The starting design is a nanobody directed at the UPF0102 protein DBY42_05730 from Bacillota. A structure prediction model's assessment of the interface supplies the effect of each sequence change, so structures and outcomes alike are computed, not measured.

Target sequence: MDNQSKGKRGEALAEAYLVEHGYWILARRYRCQRGENDLIAQRGNTLCFCEVKARSGLRYGSGAEAVTRTKRVAATQAAMHYLMEHPHQGPLRFDVLEVDLSTGQVRHIPSAFEAVLD

Starting design: QVQLQESGGGLVQPGGSLRLSCAASGSISSFGQLGWYRQPPGKQREWVATIFSDGSTIYADSVKGRFAISRDNAKNTVYLQMNDLKPEDTAVYYCNARPGPSESWGQGTQVTVSS

Computed backbone of the complex, before any changes:
Amino acid sequence: MDNQSKGKRGEALAEAYLVEHGYWILARRYRCQRGENDLIAQRGNTLCFCEVKARSGLRYGSGAEAVTRTKRVAATQAAMHYLMEHPHQGPLRFDVLEVDLSTGQVRHIPSAFEAVLD
Amino acid sequence: QVQLQESGGGLVQPGGSLRLSCAASGSISSFGQLGWYRQPPGKQREWVATIFSDGSTIYADSVKGRFAISRDNAKNTVYLQMNDLKPEDTAVYYCNARPGPSESWGQGTQVTVSS
Repeated sequence: MDNQSKGKRGEALAEAYLVEHGYWILARRYRCQRGENDLIAQRGNTLCFCEVKARSGLRYGSGAEAVTRTKRVAATQAAMHYLMEHPHQGPLRFDVLEVDLSTGQVRHIPSAFEAVLD
Repeated sequence: QVQLQESGGGLVQPGGSLRLSCAASGSISSFGQLGWYRQPPGKQREWVATIFSDGSTIYADSVKGRFAISRDNAKNTVYLQMNDLKPEDTAVYYCNARPGPSESWGQGTQVTVSS
């Protein structure tokens, strides 16, 4: 199975996890000039900007430690762009969803990293 | 607020098929997330399937490969085709629509899978 199919499967599993846990999916592969978010989802009044990390057969450390500063800056820029078009009056979070493609299991790491400006 | 009404439930033998319908009182074409949930006897309501506005779909593991969700925006209707039904699929099935901050639920339709 090629990498493009694995990426799509990982995102589908992450989406299924979020919907199953009461999240509303607001955007998928949200992009702007300066960044992107894999998923944007909401549960209650909390808006979550999500990064999906999918792998086959693996061992992990912390998902937060694996997200590079460059990726955190890009995610923050996309989130700011989203909020300019869709104002939100509640808590904001940057989350990681780790997907094990071999088992289909998803590990949700809320507040995996903080916003990074500049 | 859109109102939702499910139909198509009934009694069916294991291995059988049913098609559920969910009729909406208004337009669903702009709804980003439409789904089916079910509540088995004595258990909490659980998610079954979701269809997004772009036509993409996701399913719970327990129904993947057996159930198919679809939407007909012209008829303001969401469907759930259920094949290869098993006794554990016995539940009240609910349709759900979430066009924004609020959500709407149907009143449910009973599906019973028994020999």

Numbering runs sequentially along each chain and follows no antibody scheme. The binder sits across a target helix and the strand beside it. On the helix, binder framework residue W47 rests against target A16, V19 and E20, while I58 of CDR2 covers target E15, A16 and V19.

On the strand, Q33 of CDR1 hydrogen-bonds to the backbone of target I25 and, like R98 of CDR3, leans on target W24. Binder F52 lies against target I25 and R28. That arginine also forms a salt bridge with binder D54 and a hydrogen bond with binder S56.

All substitutions are in the binder. Each round is built on and compared with the reference, the best design so far, which at first is the starting design.

## Round 1: I58Y/R98F

Predicted affinity after I58Y/R98F is greatly reduced. Aromatic rings replace the isoleucine on the target helix and the arginine beside target W24. The variant cannot be placed reliably, so its contacts are unknown and neither substitution can be singled out.

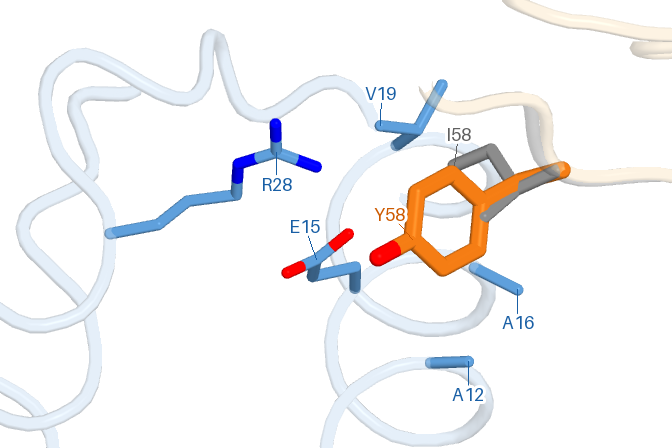
I58Y laid onto the earlier design's pose, with the old side chain gray, the new one orange, and target A12, E15, A16, V19 and R28 blue. Throughout, dashed lines are the polar contacts of just the one model drawn; the text follows the consensus of the predictions, so the two can differ.

## Round 2: F31I/S53G/I58L/G100P

The F31I/S53G/I58L/G100P variant looks like a worse binder than the reference in the model. Leucine at 58 still meets target E15 but gives up A16 and V19, while the new proline settles against target W24. Binder positions 31 and 53 make no lasting contact before or after. Poorer coverage of the helix may outweigh the proline's contact, though the effects are not separated.

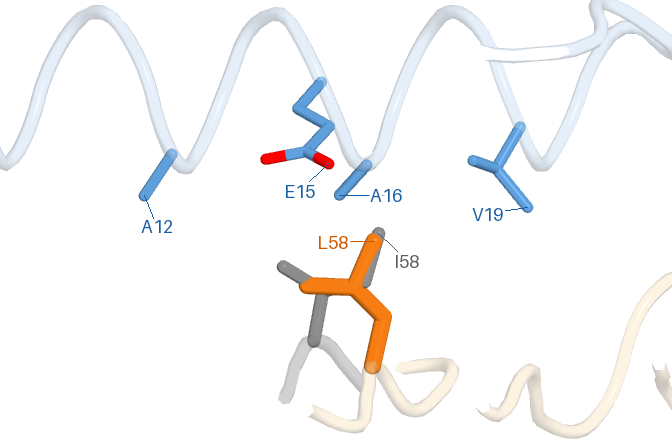
I58L beside target A12, E15, A16 and V19.

## Round 3: R98Y/P101S

Binding after R98Y/P101S is predicted to be stronger, and both substitutions enter the reference. The arginine lay only against target W24, whereas tyrosine reaches target L26 too. A flat, uncharged ring plausibly suits this aromatic and aliphatic patch. Binder position 101 has no steady contact in either form, but removing proline could help by relaxing the loop.

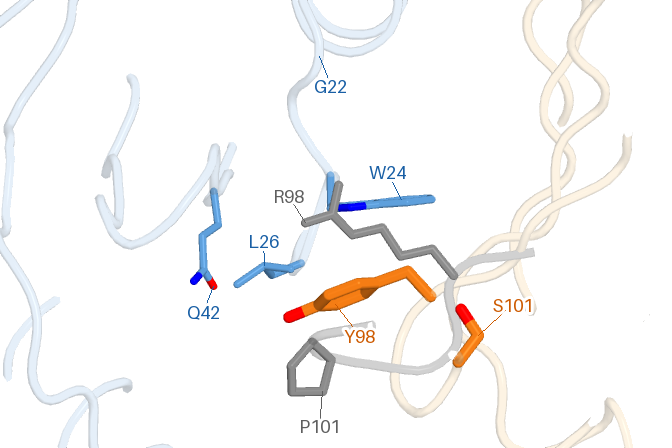
R98Y and P101S with target G22, W24, L26 and Q42.

## Round 4: F52Y

In the F52Y variant, the binder's modelled hold on the target is stronger. The ring stays against target I25 and R28 and now also meets target E15, with a hydrogen bond that phenylalanine cannot offer. Pairing a hydroxyl with that carboxylate probably contributes to the gain. Binder N96 also comes to rest on target W24. The reference now carries F52Y/R98Y/P101S.

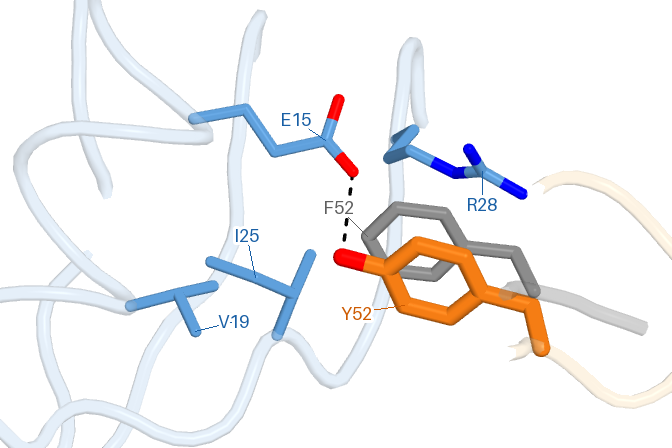
F52Y among target E15, V19, I25 and R28.

## Round 5: Y52L/N96E/A97G/Y98L

The computed binding outcome for Y52L/N96E/A97G/Y98L is a large loss against the reference. Leucines replace both the tyrosine bonded to target E15 and the one covering target W24 and L26. CDR3 also acquires a negative charge and a flexible glycine. Any of these could matter, and no dependable complex emerges to tell them apart.

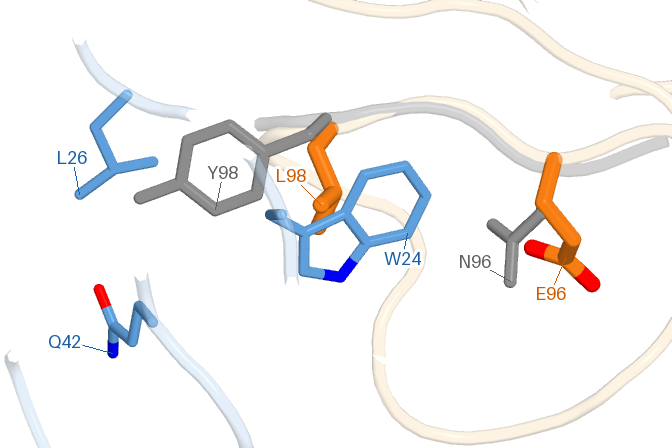
Y98L and N96E laid onto the earlier design's pose, near target W24, L26 and Q42.

## Round 6: Y98F

With Y98F, the binder is predicted to bind less tightly. Phenylalanine covers target W24 and L26 as tyrosine does, but binder S102 slips away from W24. The missing hydroxyl had no identified hydrogen bond to the target, so its value in this design may be indirect, perhaps in positioning CDR3.

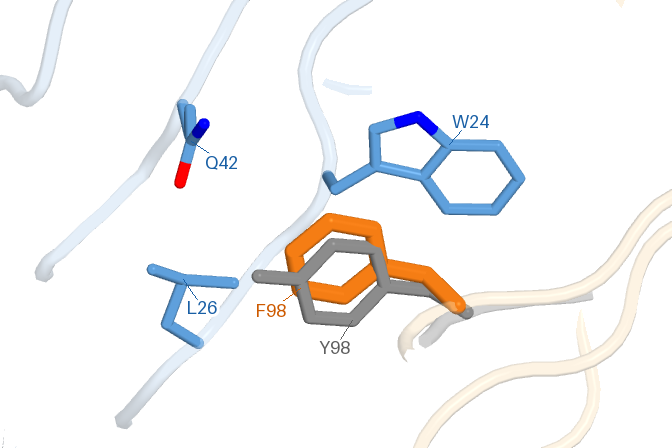
Y98F beside target W24, L26 and Q42.

## Round 7: Y52W/N96I/Y98W/S102R

Modelled affinity after Y52W/N96I/Y98W/S102R is sharply reduced. Binder position 52 loses its hydroxyl beside target E15, and the other substitutions rebuild the surface facing target W24. The tryptophans and arginine may be too bulky, but the placement is too uncertain to show it.

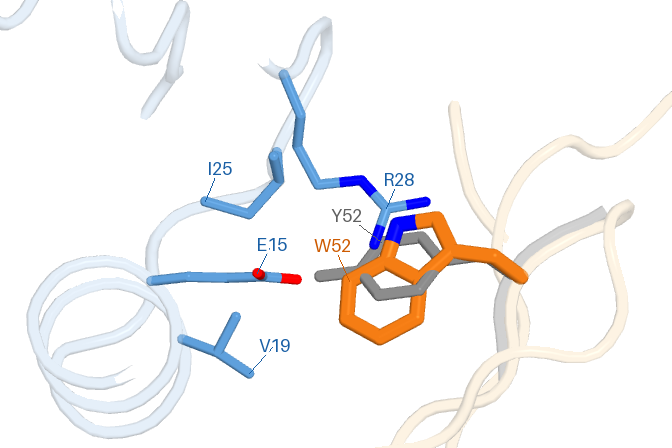
Y52W laid onto the earlier design's pose, near target E15, V19, I25 and R28.

## Round 8: Q33F/Y52E/A97H/S102L

In the prediction, Q33F/Y52E/A97H/S102L looks like a far worse binder than the reference, with no well-defined position on the target. Phenylalanine cannot reproduce the glutamine's hydrogen bond to the target I25 backbone, and glutamate at 52 would bring a like charge toward target E15. Both are plausible costs, mixed here with larger side chains near target W24.

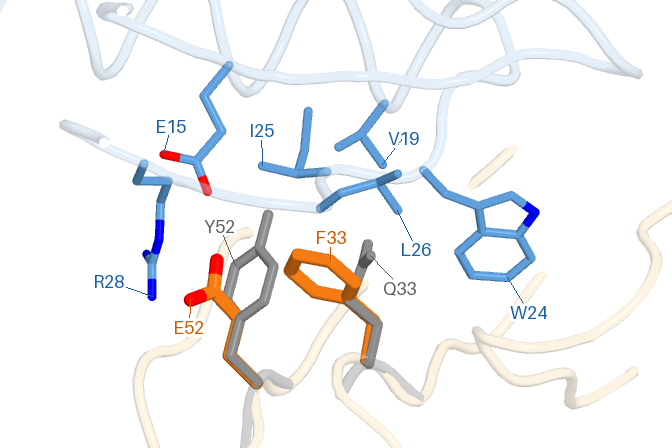
Y52E and Q33F laid onto the earlier design's pose, with target E15, V19, W24, I25, L26 and R28.

## Round 9: Y52G/N96I/Y98R/S102R

Binding after Y52G/N96I/Y98R/S102R is expected to be much weaker. Glycine removes the ring that spans target E15, I25 and R28, and two arginines arrive near the largely nonpolar patch around target W24. Lost aromatic packing is a reasonable explanation, although there is no trustworthy structure to check it against.

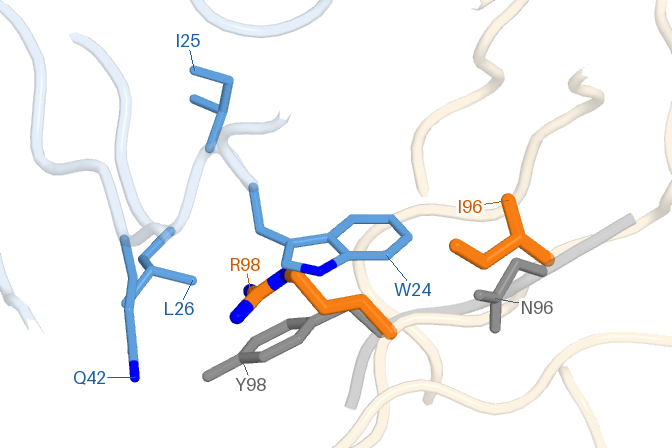
Y98R and N96I laid onto the earlier design's pose, near target W24, I25, L26 and Q42.

## Round 10: S56Y/S102L

In the S56Y/S102L variant, the predicted hold on the target is far weaker. Tyrosine at 56 lies against target R28 without the hydrogen bond that serine makes. Leucine at 102 keeps contact with target W24 and extends to G22. The extra packing does not pay off, which suggests that at least one of these sites suits a small polar residue.

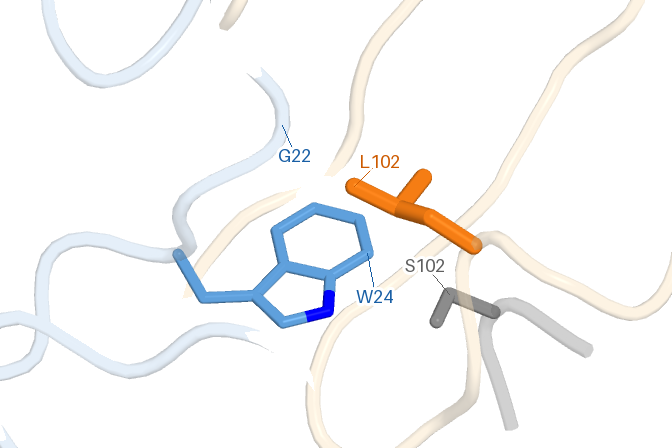
S102L next to target G22 and W24.

## Round 11: I58Y

The computed binding outcome for I58Y alone is a heavy loss. Isoleucine rests on target E15 and V19 in the reference, and with tyrosine the binder finds no convincing fit. The longer ring may lack room among its present neighbours, since binder Y52 already reaches target E15.

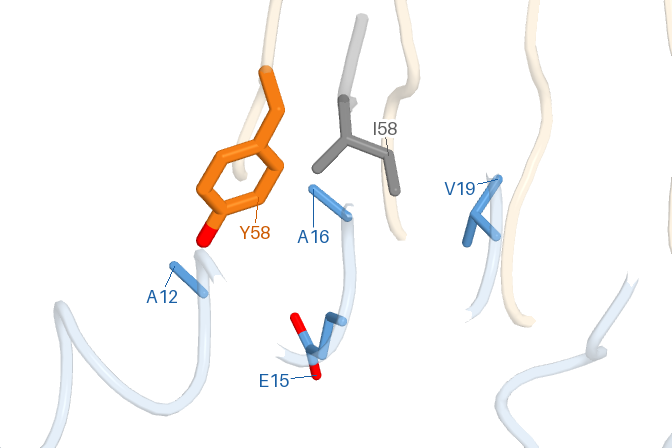
I58Y with target A12, E15, A16 and V19.

## Round 12: S102I

With S102I, the modelled binder appears to bind less tightly. Serine sits against target W24, whereas isoleucine makes no lasting contact with the target. Its branched side chain may shift the loop, so that the added hydrophobic surface goes unused.

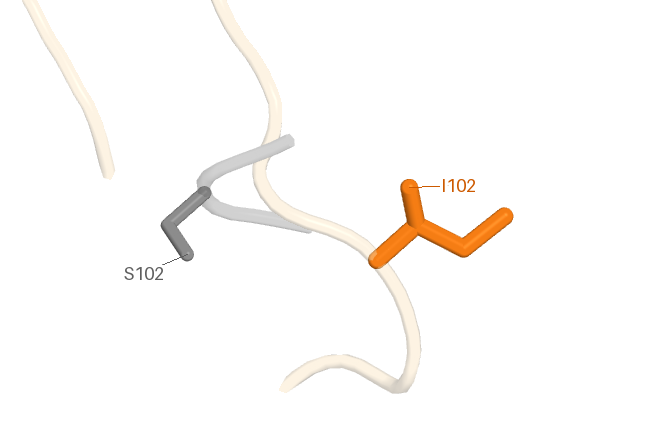
S102I with the old binder laid onto the new pose and no target residue near enough to draw.

## Round 13: T50V/Y52I/N96F/S102G

Predicted affinity after T50V/Y52I/N96F/S102G is much reduced. Valine replaces a threonine that only grazes target V19, and isoleucine removes the ring and hydroxyl facing target E15. Beside target W24, one binder side chain grows and another disappears. The binding mode is unresolved, leaving the cause open.

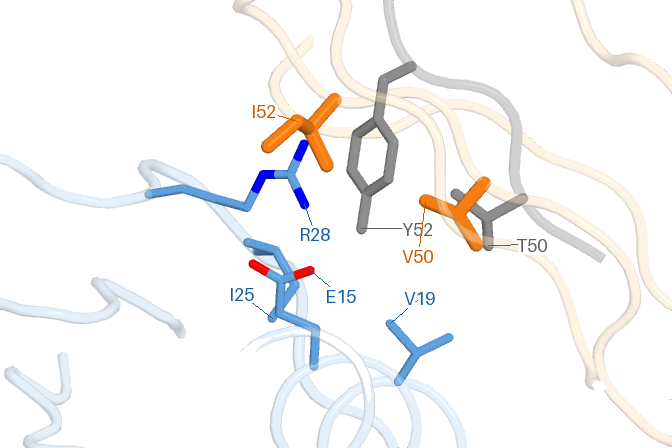
Y52I and T50V near target E15, V19, I25 and R28.

## Round 14: Y52M/Y98F

The Y52M/Y98F variant is modelled as a far worse binder than the reference and cannot be positioned with confidence. Y98F is already unfavourable alone in this background. Methionine probably adds to the cost by giving up the hydrogen bond to target E15, with no new donor to take over.

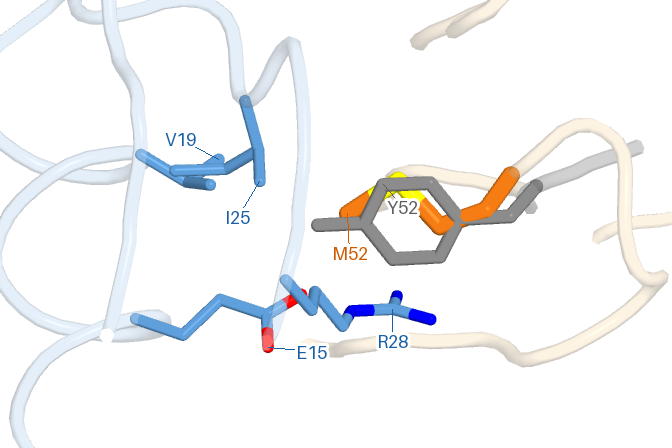
Y52M among target E15, V19, I25 and R28.

## Round 15: Q33G

Binding after Q33G is computed to be far weaker, and no reliable arrangement remains. The glutamine lies against target W24 and I25 and hydrogen-bonds to the I25 backbone. Glycine removes that side chain and loosens the binder's own backbone. As the only change, it points to binder Q33 as an anchor on the target strand.

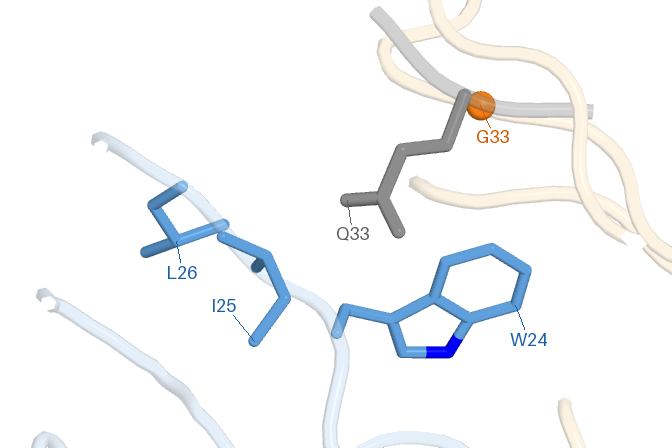
Q33G beside target W24, I25 and L26.

## Round 16: S53G/Y98F

In the S53G/Y98F variant, the binder's predicted hold is much weaker. Binder F98 still covers target W24 and L26, and binder E103 gains packing and a hydrogen bond with W24. However, binder S102 leaves target W24, and binder Q33 no longer packs against target I25. Position 53 has no steady contact either way, so the drop beyond that of Y98F alone may reflect a more flexible CDR2.

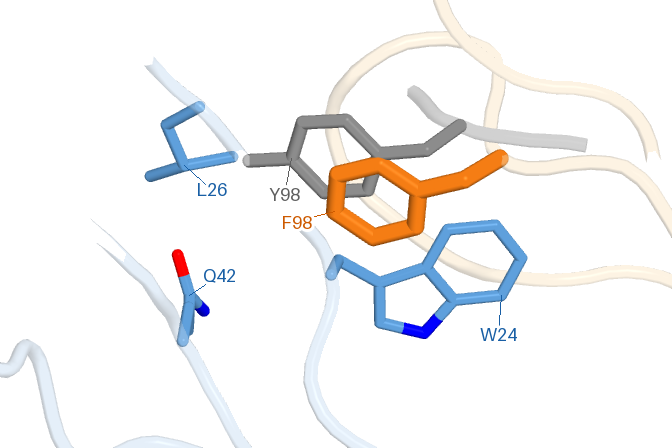
Y98F with target W24, L26 and Q42.

## Round 17: Y98K

The modelled binding outcome for Y98K is a large loss. Where tyrosine rests on target W24 and L26, lysine merely brushes target V19, G22, Y23 and W24. Binder N96 and S102 also lose their packing against W24, as binder Q33 does against target I25. The ring at 98 thus seems to support the contacts around it as well as its own.

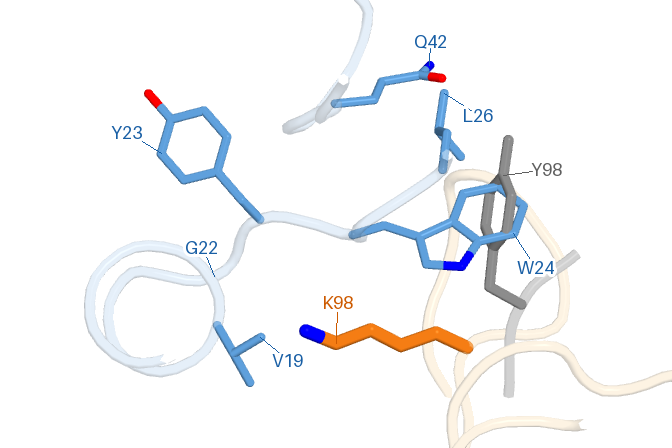
Y98K near target V19, G22, Y23, W24, L26 and Q42.

## Round 18: Y52L/S53G/S56T/Y98F

With Y52L/S53G/S56T/Y98F, the binder is expected to bind far less tightly. On top of the unfavourable pair from round 16, leucine removes the hydrogen-bond donor to target E15, and threonine adds a methyl group beside target R28. The complex is too uncertain to reveal their separate effects.

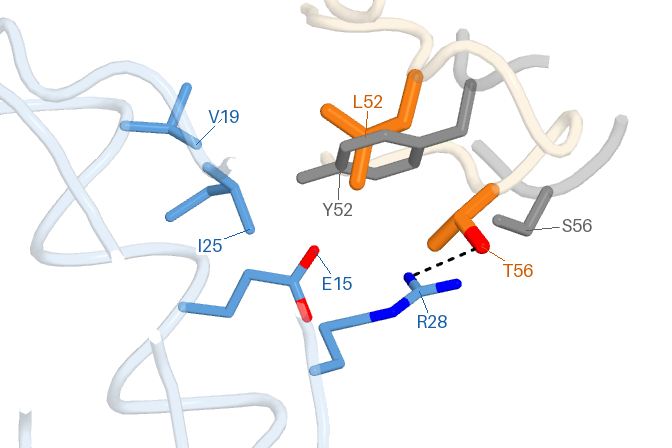
Y52L and S56T with target E15, V19, I25 and R28.

## Round 19: L34A/Y52M/I58Y/Y98F

Predicted affinity after L34A/Y52M/I58Y/Y98F is improved, and this variant becomes the reference. Binder Y58 takes over the hydrogen bond to target E15 and lies along E15, A16 and V19. Binder M52 settles on the nonpolar target residues V19 and I25, while F98 keeps its place on target W24 and L26. Binder A34 lightly touches target W24, where leucine had no steady contact.

Elsewhere, binder Q33 adds a hydrogen bond to the target Y23 backbone, T50 closes on target V19, and E103 hydrogen-bonds to target W24. In exchange, binder S56 loses its bond to target R28, and the packing of Q33 against target I25 and of S102 against target W24 goes.

Both I58Y and Y52M/Y98F fare badly on the same reference. A plausible reading is that methionine makes room for Y58, which in turn restores a partner for target E15. L34A is never tested alone and may also be needed for the rearrangement.

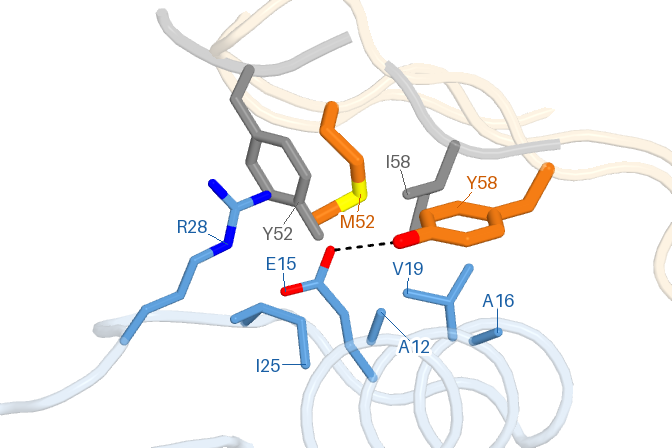
Y52M and I58Y with target A12, E15, A16, V19, I25 and R28.

## The final design

The round 19 variant is the best overall and is predicted to bind far better than the starting design, with a confidently modelled interface. Relative to the start, it carries L34A/F52M/I58Y/R98F/P101S.

Final sequence: QVQLQESGGGLVQPGGSLRLSCAASGSISSFGQAGWYRQPPGKQREWVATIMSDGSTYYADSVKGRFAISRDNAKNTVYLQMNDLKPEDTAVYYCNAFPGSSESWGQGTQVTVSS

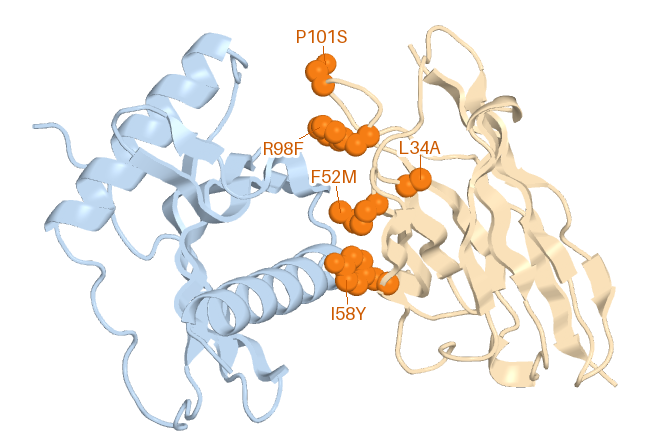
The whole final complex, with the target pale blue, the binder pale orange and the side chains that differ from the start as orange spheres.

## What this target wants

On the target helix, the predictions favor one tyrosine that hydrogen-bonds to E15, with nonpolar packing over V19. Binder Y52 with I58 provides this, as does Y58 with M52 in the best design, which also carries A34. Tyrosines at both positions fare poorly in the background tried, as do all variants that remove Y52 without supplying Y58.

On the strand, they favor glutamine at binder position 33 to bond with the target backbone, and tyrosine or phenylalanine at 98 over target W24 and L26. Tyrosine does better in the direct comparison, although the best design has phenylalanine. Polar binder residues N96 and E103 flank target W24 in that design. Binder W47 on target V19 and E20, and the salt bridge from binder D54 to target R28, appear at both start and finish but are never varied.

The predictions disfavor glycine at binder position 33, lysine at 98, isoleucine at 102 and, at least alongside F98, glycine at 53. Other bulky residues at 56 and 102 occur only in losing combinations. Positions 52 and 58 are best varied together, since a substitution that loses in one setting can be part of a gain once its neighbours change.